# Tuning a nanobody against YigZ

The target is IMPACT family member YigZ, from the Terrabacteria group: MSYVVDKSYINEIVVEKSRFIALLHPLSSETAFDEYLAEAKKTYKDARHYTYAFRYRNLERASDDGEPQNTAGLPLLNLLKNHDLVNTAVIVVRYFGGKKLGAGRLLRTYVDAGNRVINEAKKFLEVPAFKYEIVVPISDFERTRHYLEKDGFIIDDADFSSLDVKVCVRASKEVSEAFENRYNVVSKSEAVMLKECSDEGN

The starting nanobody, numbered sequentially like the target: EVQLVESGGGLVQPGGSLTLSCAASGFTFSVRDMAWYRQAPGKKRELVAAIYPLGSTEYMDSVKGRFTISRDNAKNSVYLQMNSLRAEDTAVYYCARLQLFGNTPDSWGQGTLVTVSS

Predicted starting complex, target first:
């Protein structure tokens, strides 16, 4: 199964006075990575190395950014693969602390930095879904919201008018027929839904 | 330069509804975490709701179920739908951009006043 993250995470380790700042972020498009790398360079100016790896759909990229060959980028890409993370980028920013680590220790340090940020992150499954707009009476909204949230539906928006509420809901394809029979659906489109995983291997 | 411009504040009765909007410019909106904060007179500014680039959200406990944060990346806009308003929701509401890799704001709007009174 493939997992995603839904927001940014950061973790920093210090080894022999070098700082390794690991940045983890979801990718909504291939071009989003270029924007994240640029923003990372603006945020963490003048670092010695901006190493990275990402997976987006079937695309995989990695960079050592001036570190010895295959000491950063490829290990980080392998971390993403080993955690079954897709549509996710990891950037490790290094500020040199004045002490060389040697290639073996350097590789282990990048792996450690990447593992720490990945292990802190909440993981989600992407499941096929529909995005609906439904209309319910205002008097029914709180009851409707309660049942939708209890049954694991995602409410993206609610727009109140004088008598009705237009509610934007994501529902998995498994339950979509029952949902459509129960509610007044005014629009339907393809979507994905994020289902949070427990830490114990769900 | 980063600009965040709020609108939609005003006077509303208890139990009423209001929609706040925030127009963003000067940065790549679609990759940034966005939030609404509020500050009541004499109190610290507090997080109300946050929304992340893939659309997941977080809410403070007292507004959960009543407020809905949303974003439209095509319009570079963040919204806060506020329902079942209470007197305690009276505050200046601020749109904020969060740090790229952190949970604290790095940019603020000017604020829009929401007054809930009978």
């Amino acid at each position: 199964m493939s997992y995603v993250v839904d927001k940014s995470y950061i973790n920093e380790i210090v080894v022999e006075k070098s700082r390794f700042i690991a940045l983890l972020h979801p990718l909504s498009s291939e071009t989003a990575f270029d924007e994240y790398l640029a923003e990372a360079k603006k945020t963490y100016k003048d670092a010695r190395h901006y190493t990275y790896a990402f997976r987006y759909r079937n695309l995989e990229r990695a960079s050592d950014d001036g570190e010895p060959q295959n000491t950063a980028g490829l290990p980080l890409l392998n971390l993403l693969k080993n955690h079954d993370l897709v549509n996710t980028a990891v950037i490790v920013v290094r500020y040199f602390g004045g002490k060389k680590l040697g290639a073996g220790r350097l590789l282990r340090t990048y792996v450690d930095a990447g593992n720490r940020v990945i292990n802190e992150a909440k993981k989600f499954l992407e499941v096929p879904a529909f995005k609906y707009e439904i209309v319910v009476p205002i008097s029914d909204f709180e009851r409707t919201r309660h049942y939708l949230e209890k049954d694991g539906f995602i409410i993206d928006d609610a727009d109140f008018s004088s008598l009705d509420v237009k509610v934007c809901v994501r529902a998995s394809k498994e339950v979509s027929e029952a949902f459509e029979n129960r509610y007044n659906v005014v629009s339907k489109s393809e979507a994905v839904m994020l289902k949070e995983c427990s830490d114990e291997g769900n | 330069e980063v600009q965040l411009v709020e609108s939609g504040g005003g006077l509303v009765q208890p139990g009423g509804s209001l929609t706040l909007s925030c127009a963003a410019s000067g940065f790549t909106f679609s990759v940034r975490d966005m939030a609404w904060y509020r500050q009541a007179p004499g109190k610290k500014r507090e997080l109300v709701a946050a929304i992340y680039p893939l659309g997941s959200t977080e809410y403070m406990d007292s507004v959960k179920g009543r407020f809905t944060i949303s974003r439209d990346n095509a319009k570079n806009s963040v919204y806060l739908q506020m329902n079942s308003l209470r007197a305690e929701d009276t505050a200046v509401y601020y749109c904020a951009r969060l740090q790229l890799f952190g949970n604290t704001p790095d940019s603020w709007g000017q604020g829009t006043l929401v007054t809930v009174s009978s």

All structures and outcomes here are computed predictions, and none has been verified by experiment.

## CDR2 and the target's D6–K7 loop

The first mutant combines R32K and Y52D. In the starting binder, R32 of CDR1 forms a salt bridge with target E39, and Y52 of CDR2 rests against target K7. Compared with the start, predicted binding is far worse. The model cannot place the mutant reliably, so the start remains the current lead. Lysine keeps the positive charge, which makes the lost aromatic ring the likelier cause.

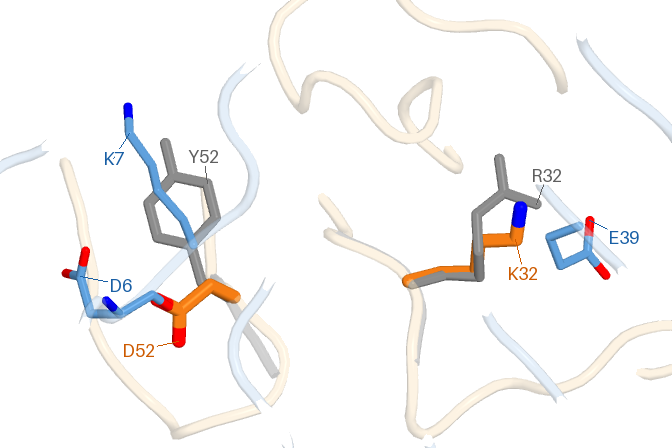
R32K and Y52D laid onto the starting pose, with old side chains gray, new ones orange, and target D6, K7 and E39 blue. The close-ups each come from a single predicted structure, whose polar contacts are dashed; the text follows the consensus of the predictions, so the two can differ.

Y52N comes next, paired with S56R, which replaces a serine hydrogen-bonded to target D6. Introduced into this binder, the pair is a predicted setback. N52 hydrogen-bonds to the backbone of target D6, and R56 forms a salt bridge with its side chain. These polar contacts may not repay the loss of tyrosine packing on target K7.

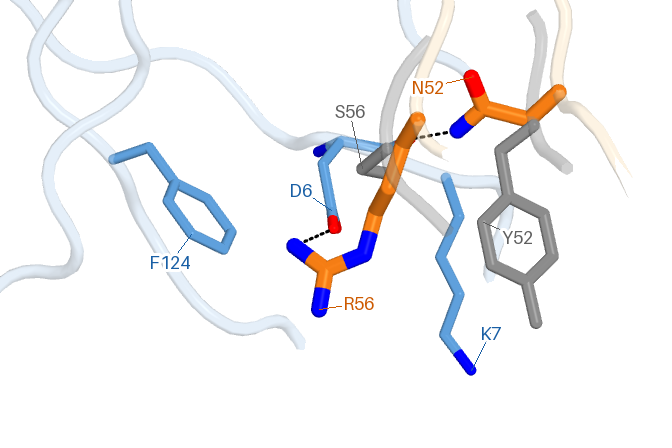
Y52N and S56R beside target D6, K7 and F124.

Y52A trims the same tyrosine to a methyl group, while N103L changes a CDR3 residue that only grazes target K7. Per the model, binding moves sharply downward. No dependable pose emerges. The missing ring is again a suspect, though N103L may contribute.

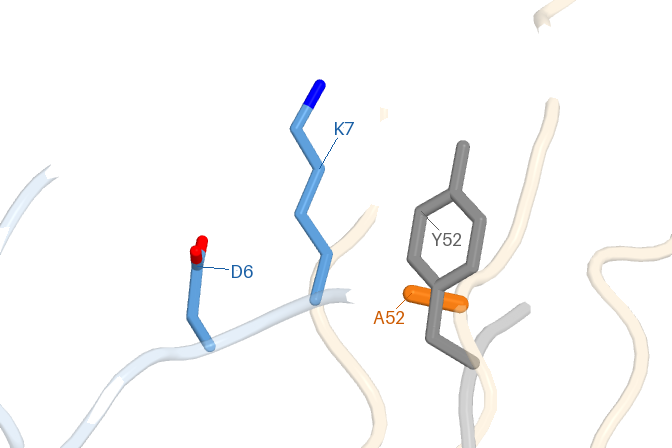
Y52A next to target D6 and K7.

G55K adds a long, charged side chain where glycine just reaches target R170, and S56A removes the hydroxyl that bonds to target D6. Following these edits, the target is expected to be bound far less well than by the current lead. With no trustworthy pose, the cause is open: lysine may strain the CDR2 turn, or the hydroxyl may be missed.

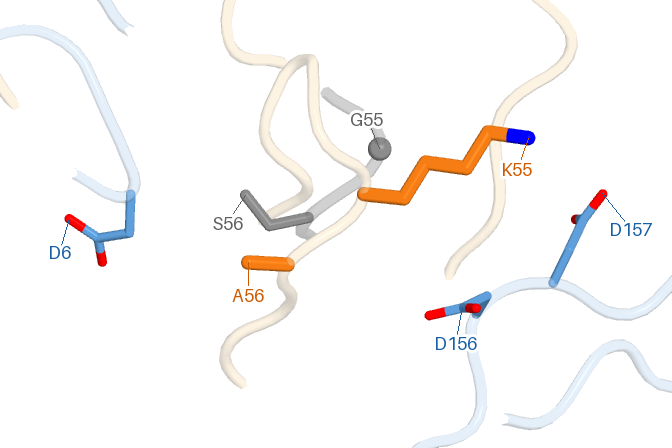
G55K and S56A with target D6, D156 and D157.

## CDR1, CDR2 and the target surface from P26 to Y36

S30Y enlarges a CDR1 residue with no lasting target contact, and L54M alters a CDR2 residue lying against target P26 and S28. Against the current lead, this mutant is predicted to bind better, and both edits carry forward. Y30 packs against target A32 and hydrogen-bonds to its backbone and to target S29. M54 keeps leucine's partners and adds packing and a backbone hydrogen bond with target D6. Both side chains plausibly reach surface that was previously left uncovered.

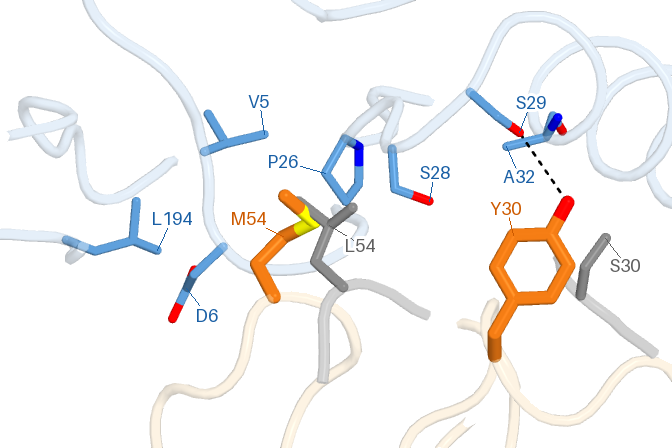
S30Y and L54M among target D6, P26, S28, S29 and A32.

Y52E, on its own, puts an acid in place of the ring lying on target K7. In this binder, it is a large predicted setback. The model finds no convincing docked arrangement. An opposite charge might seem a natural partner for lysine, but this site appears to prefer a broad ring against the lysine's hydrocarbon stem.

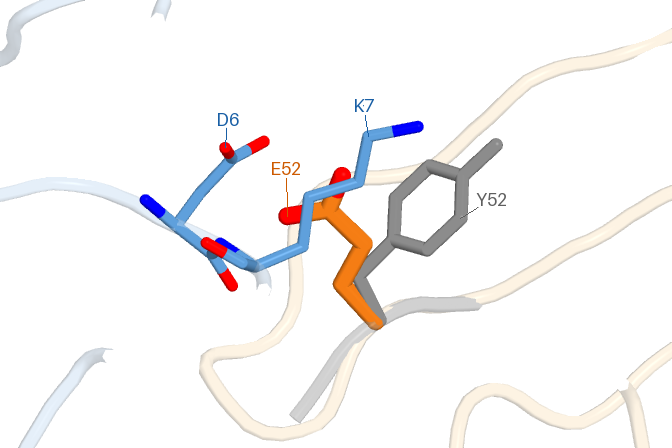
Y52E laid onto the earlier design's pose, near target D6 and K7.

V31L lengthens a CDR1 side chain that currently leans on Y36 in a target helix. Modelled binding moves upward, and this mutant becomes the current lead. L31 spans target A32, E35 and Y36, suggesting that the extra reach suits this helical face. Elsewhere, binder D33 gains a salt bridge to target K7, and framework S84 a hydrogen bond to target E142.

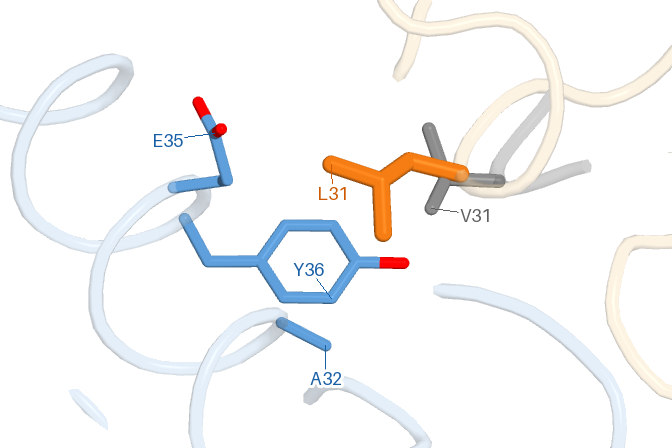
V31L against target A32, E35 and Y36.

## CDR3 between the target's strands and helix

L31V shortens that helix contact again, alongside L100I in CDR3, where leucine only brushes target S8, H25, Y36 and E39. After these edits, the target should be bound less well, according to the model. V31 still touches the same helix residues and I100 settles against target Y36 and E39, but binder Y30 loses its packing on target A32, and binder D33 and P53 lose contact with target K7. The binder may be sitting less snugly overall.

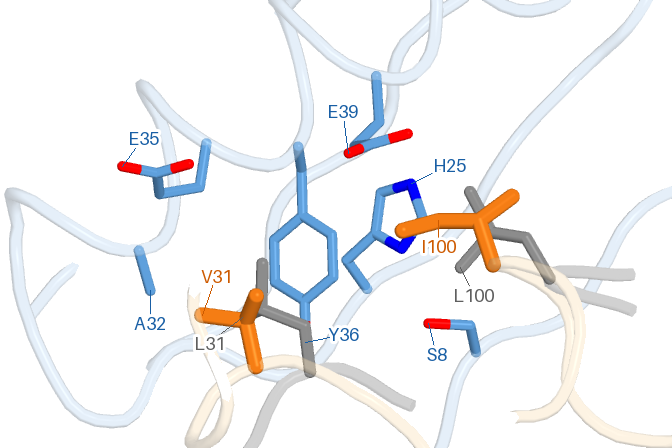
L31V and L100I with target S8, H25, A32, E35, Y36 and E39.

L100I alone isolates the change to that lightly engaged leucine. Relative to the current lead, the prediction is worse. I100 packs against target E39 with no evident loss elsewhere, so the contacts do not explain the result. Branching close to the backbone may suit this loop poorly.

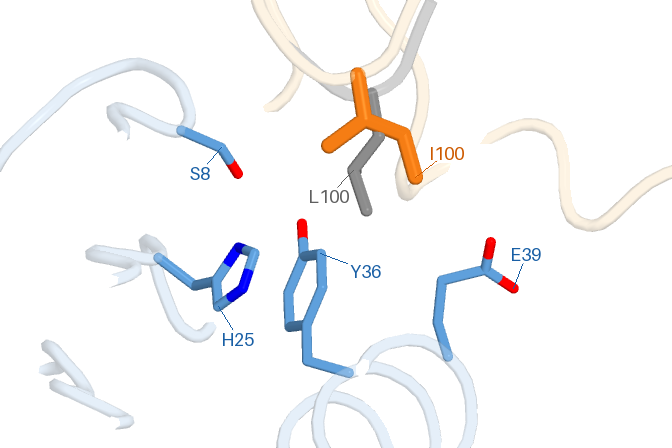
L100I near target S8, H25, Y36 and E39.

F101M replaces a ring nestled among target S8, Y9, I10, L23 and H25, while G102Q changes a glycine that skims target K7. Together they are a setback for computed binding. M101 reaches the same residues, and Q102 finds no stable partner. A flexible chain may fill this largely hydrophobic patch less well than a ring, although the two edits cannot be separated.

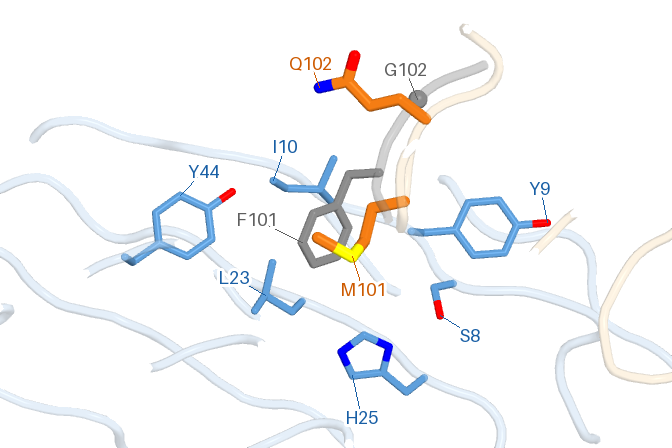
F101M and G102Q by target S8, Y9, I10, L23 and H25.

## Around target P26 and the neighbouring helix

M54G removes the side chain lying on target D6 and P26, and L100F enlarges the leucine loosely touching target Y36 and its neighbours. Per the model, binding drops steeply. G54 keeps the backbone hydrogen bond to target D6 but loses the packing, while F100 presses on target Y36 and E39. Lost packing, an awkwardly bulky ring or their combination could be responsible.

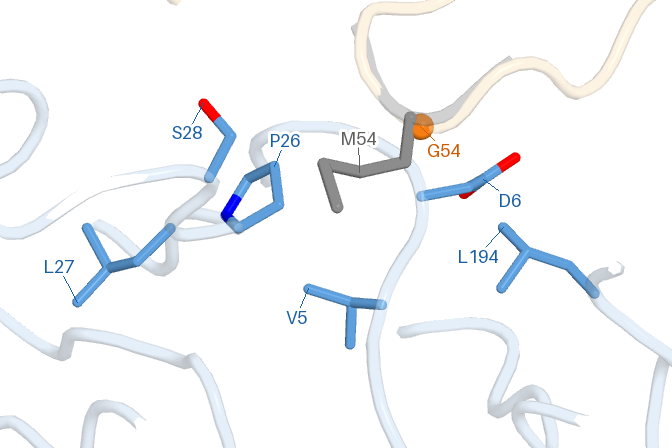
M54G facing target D6, P26, L27 and S28.

L31I reshapes the leucine spanning target A32, E35 and Y36, and S56D replaces the serine bonded to target D6. Following these edits, the target is expected to be held more weakly. I31 retains only target Y36, and D56 brings a negative charge close to target D6. Reduced helix coverage and charge repulsion are both plausible costs.

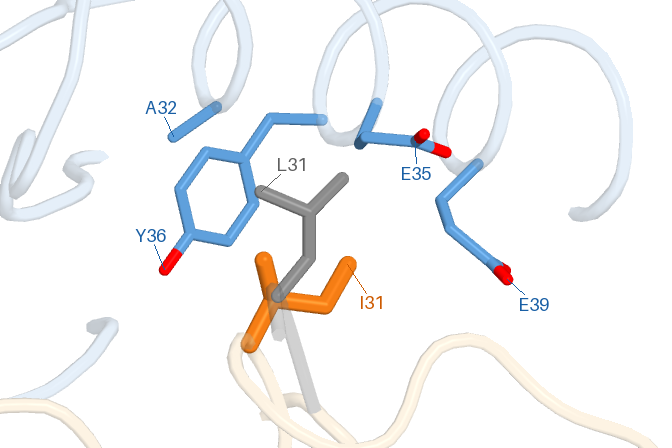
L31I alongside target A32, E35, Y36 and E39.

M54L restores the starting residue where methionine meets target D6 and P26. Set against the current lead, it is predicted to be far worse. L54 still touches both, plus target L194, but its backbone hydrogen bond disappears, as do the contacts of binder D33 and P53 with target K7. Branched leucine may force a less favorable fit than slender methionine allows.

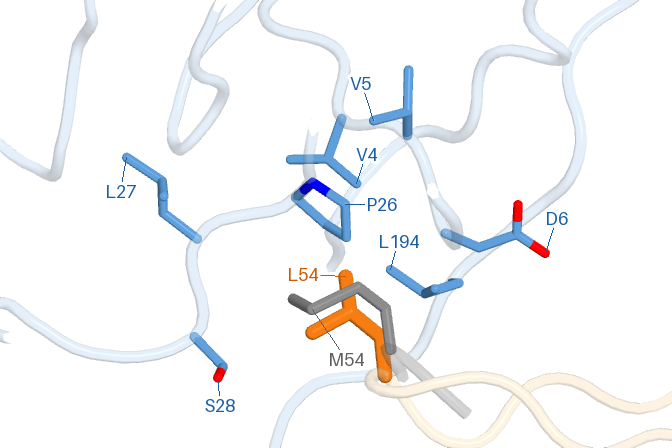
M54L amid target D6, P26, S28 and L194.

## Target K7 and the surrounding surface

D33P removes the binder's salt bridge to target K7, and M54G again strips the side chain from target D6 and P26. Introduced together, they are a neutral change for predicted binding, and the current lead stays. P33 makes no persistent contact, G54 keeps its backbone bond, and binder N103 now hydrogen-bonds to target K7. Glycine is therefore tolerable at 54 in this setting. Perhaps D33P offsets its cost, or L100F caused much of the earlier drop.

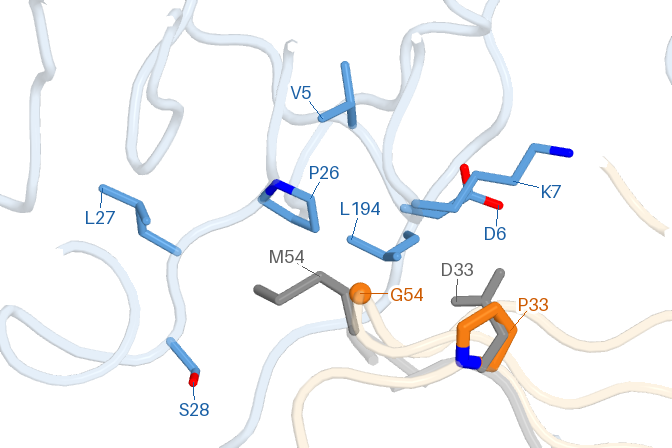
D33P and M54G with target D6, K7, P26 and S28.

F101Y adds a hydroxyl to the ring on the target's I10, L23 and H25 patch, and G102L replaces the glycine at the edge of target K7. Computed binding moves neither up nor down, and neither edit is kept. Y101 preserves the packing and hydrogen-bonds to target H25, while L102 has no regular partner. The new bond may only repay the cost of taking the hydroxyl out of water.

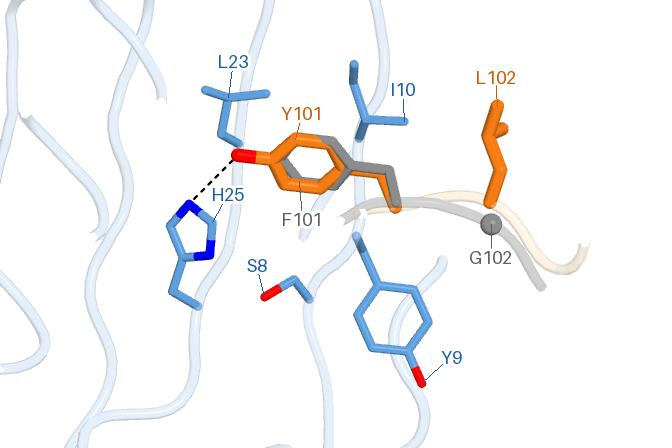
F101Y and G102L beside target S8, Y9, I10, L23 and H25.

P53V swaps out a CDR2 proline that rests on target K7. After this edit, the model expects the target to be bound less well. V53 contacts target P26 instead, the salt bridge from binder D33 is lost, and binder F101 gives up target S8 and Y9 while gaining Y36. Proline's rigidity may help set how the whole binder sits.

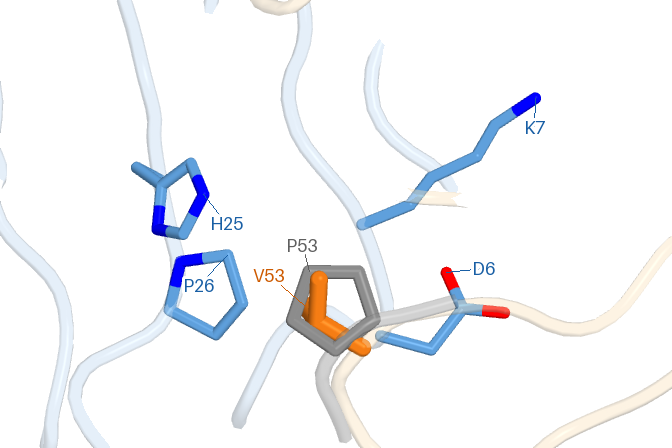
P53V near target D6, K7, H25 and P26.

L31D puts an acid where leucine covers target A32, E35 and Y36, and Y52F takes the hydroxyl off the ring on target K7. Versus the current lead, predicted binding is far worse. The pose is too uncertain to read contacts from. Placing a negative charge beside target E35 seems the harsher change, but a cost from Y52F cannot be excluded.

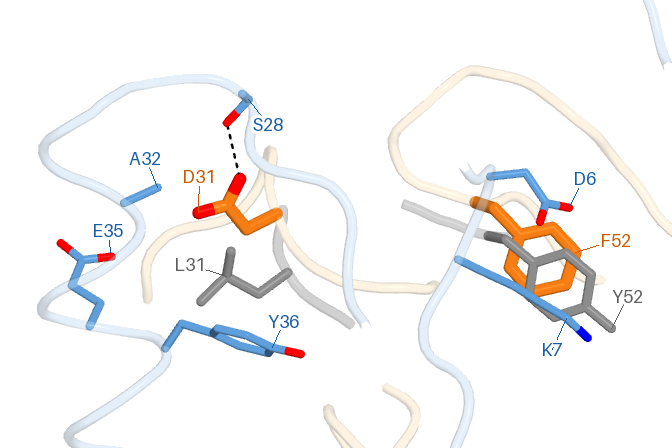
L31D and Y52F with target D6, K7, A32, E35 and Y36.

D33V trades the salt bridge with target K7 for a small hydrophobic side chain, and T57A changes a CDR2 residue with no consistent target contact. In this binder, the pair is a predicted improvement, and both edits are kept. V33 only grazes target K7, and A57 remains unengaged. Binder T28, Y52 and M54 gain packing on target E35, D6 and L27 respectively, while some CDR2 contacts go, including the backbone bond from M54. That bond and the salt bridge appear dispensable. The gain may come from the loops resettling, though neither edit can be credited alone.

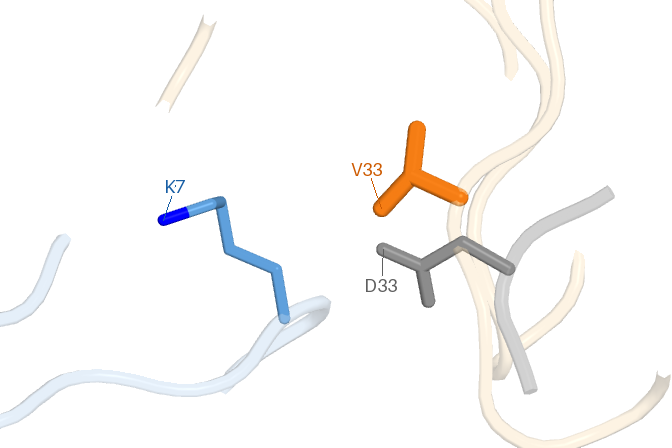
D33V next to target K7.

## The whole interface

The best design carries S30Y, V31L, D33V, L54M and T57A, and is predicted to bind far better than the start, in a confidently modelled pose.

Its sequence is: EVQLVESGGGLVQPGGSLTLSCAASGFTFYLRVMAWYRQAPGKKRELVAAIYPMGSAEYMDSVKGRFTISRDNAKNSVYLQMNSLRAEDTAVYYCARLQLFGNTPDSWGQGTLVTVSS

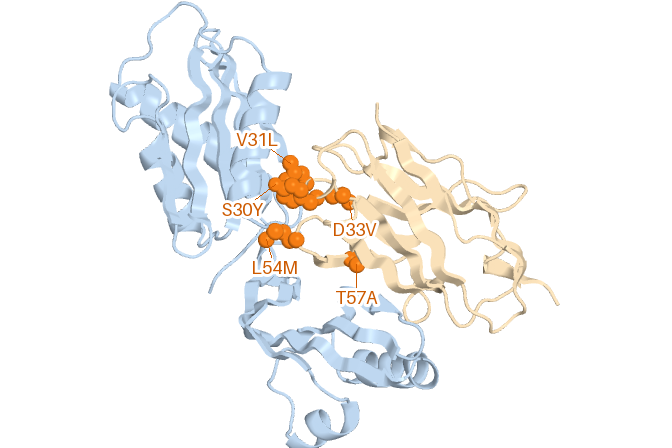
The final complex, with the target pale blue, the binder pale orange and side chains that differ from the start as orange spheres.

The predictions favor well-shaped packing from all three binder loops. In CDR1, leucine at 31 covers the target helix at A32, E35 and Y36, flanked by binder T28 and Y30. In CDR2, they favor tyrosine at 52 against target D6 and K7, proline at 53, methionine over leucine at 54 along target P26 to S28, and a small hydrogen-bonding serine at 56. In CDR3, an aromatic ring at 101, either phenylalanine or tyrosine, suits the target strands around I10, L23 and H25, and leucine is preferred to isoleucine at 100. Framework N83 adds a hydrogen bond to target E142.

The clearest things to avoid, each tested alone, are glutamate at binder position 52, valine at 53, leucine at 54 and isoleucine at 100. Paired edits also argue against acids at 31 and 56, beside the target's own E35 and D6. Salt bridges offer no dependable gain in these predictions: even around its charged residues, YigZ seems to reward a close fit more than an opposite charge.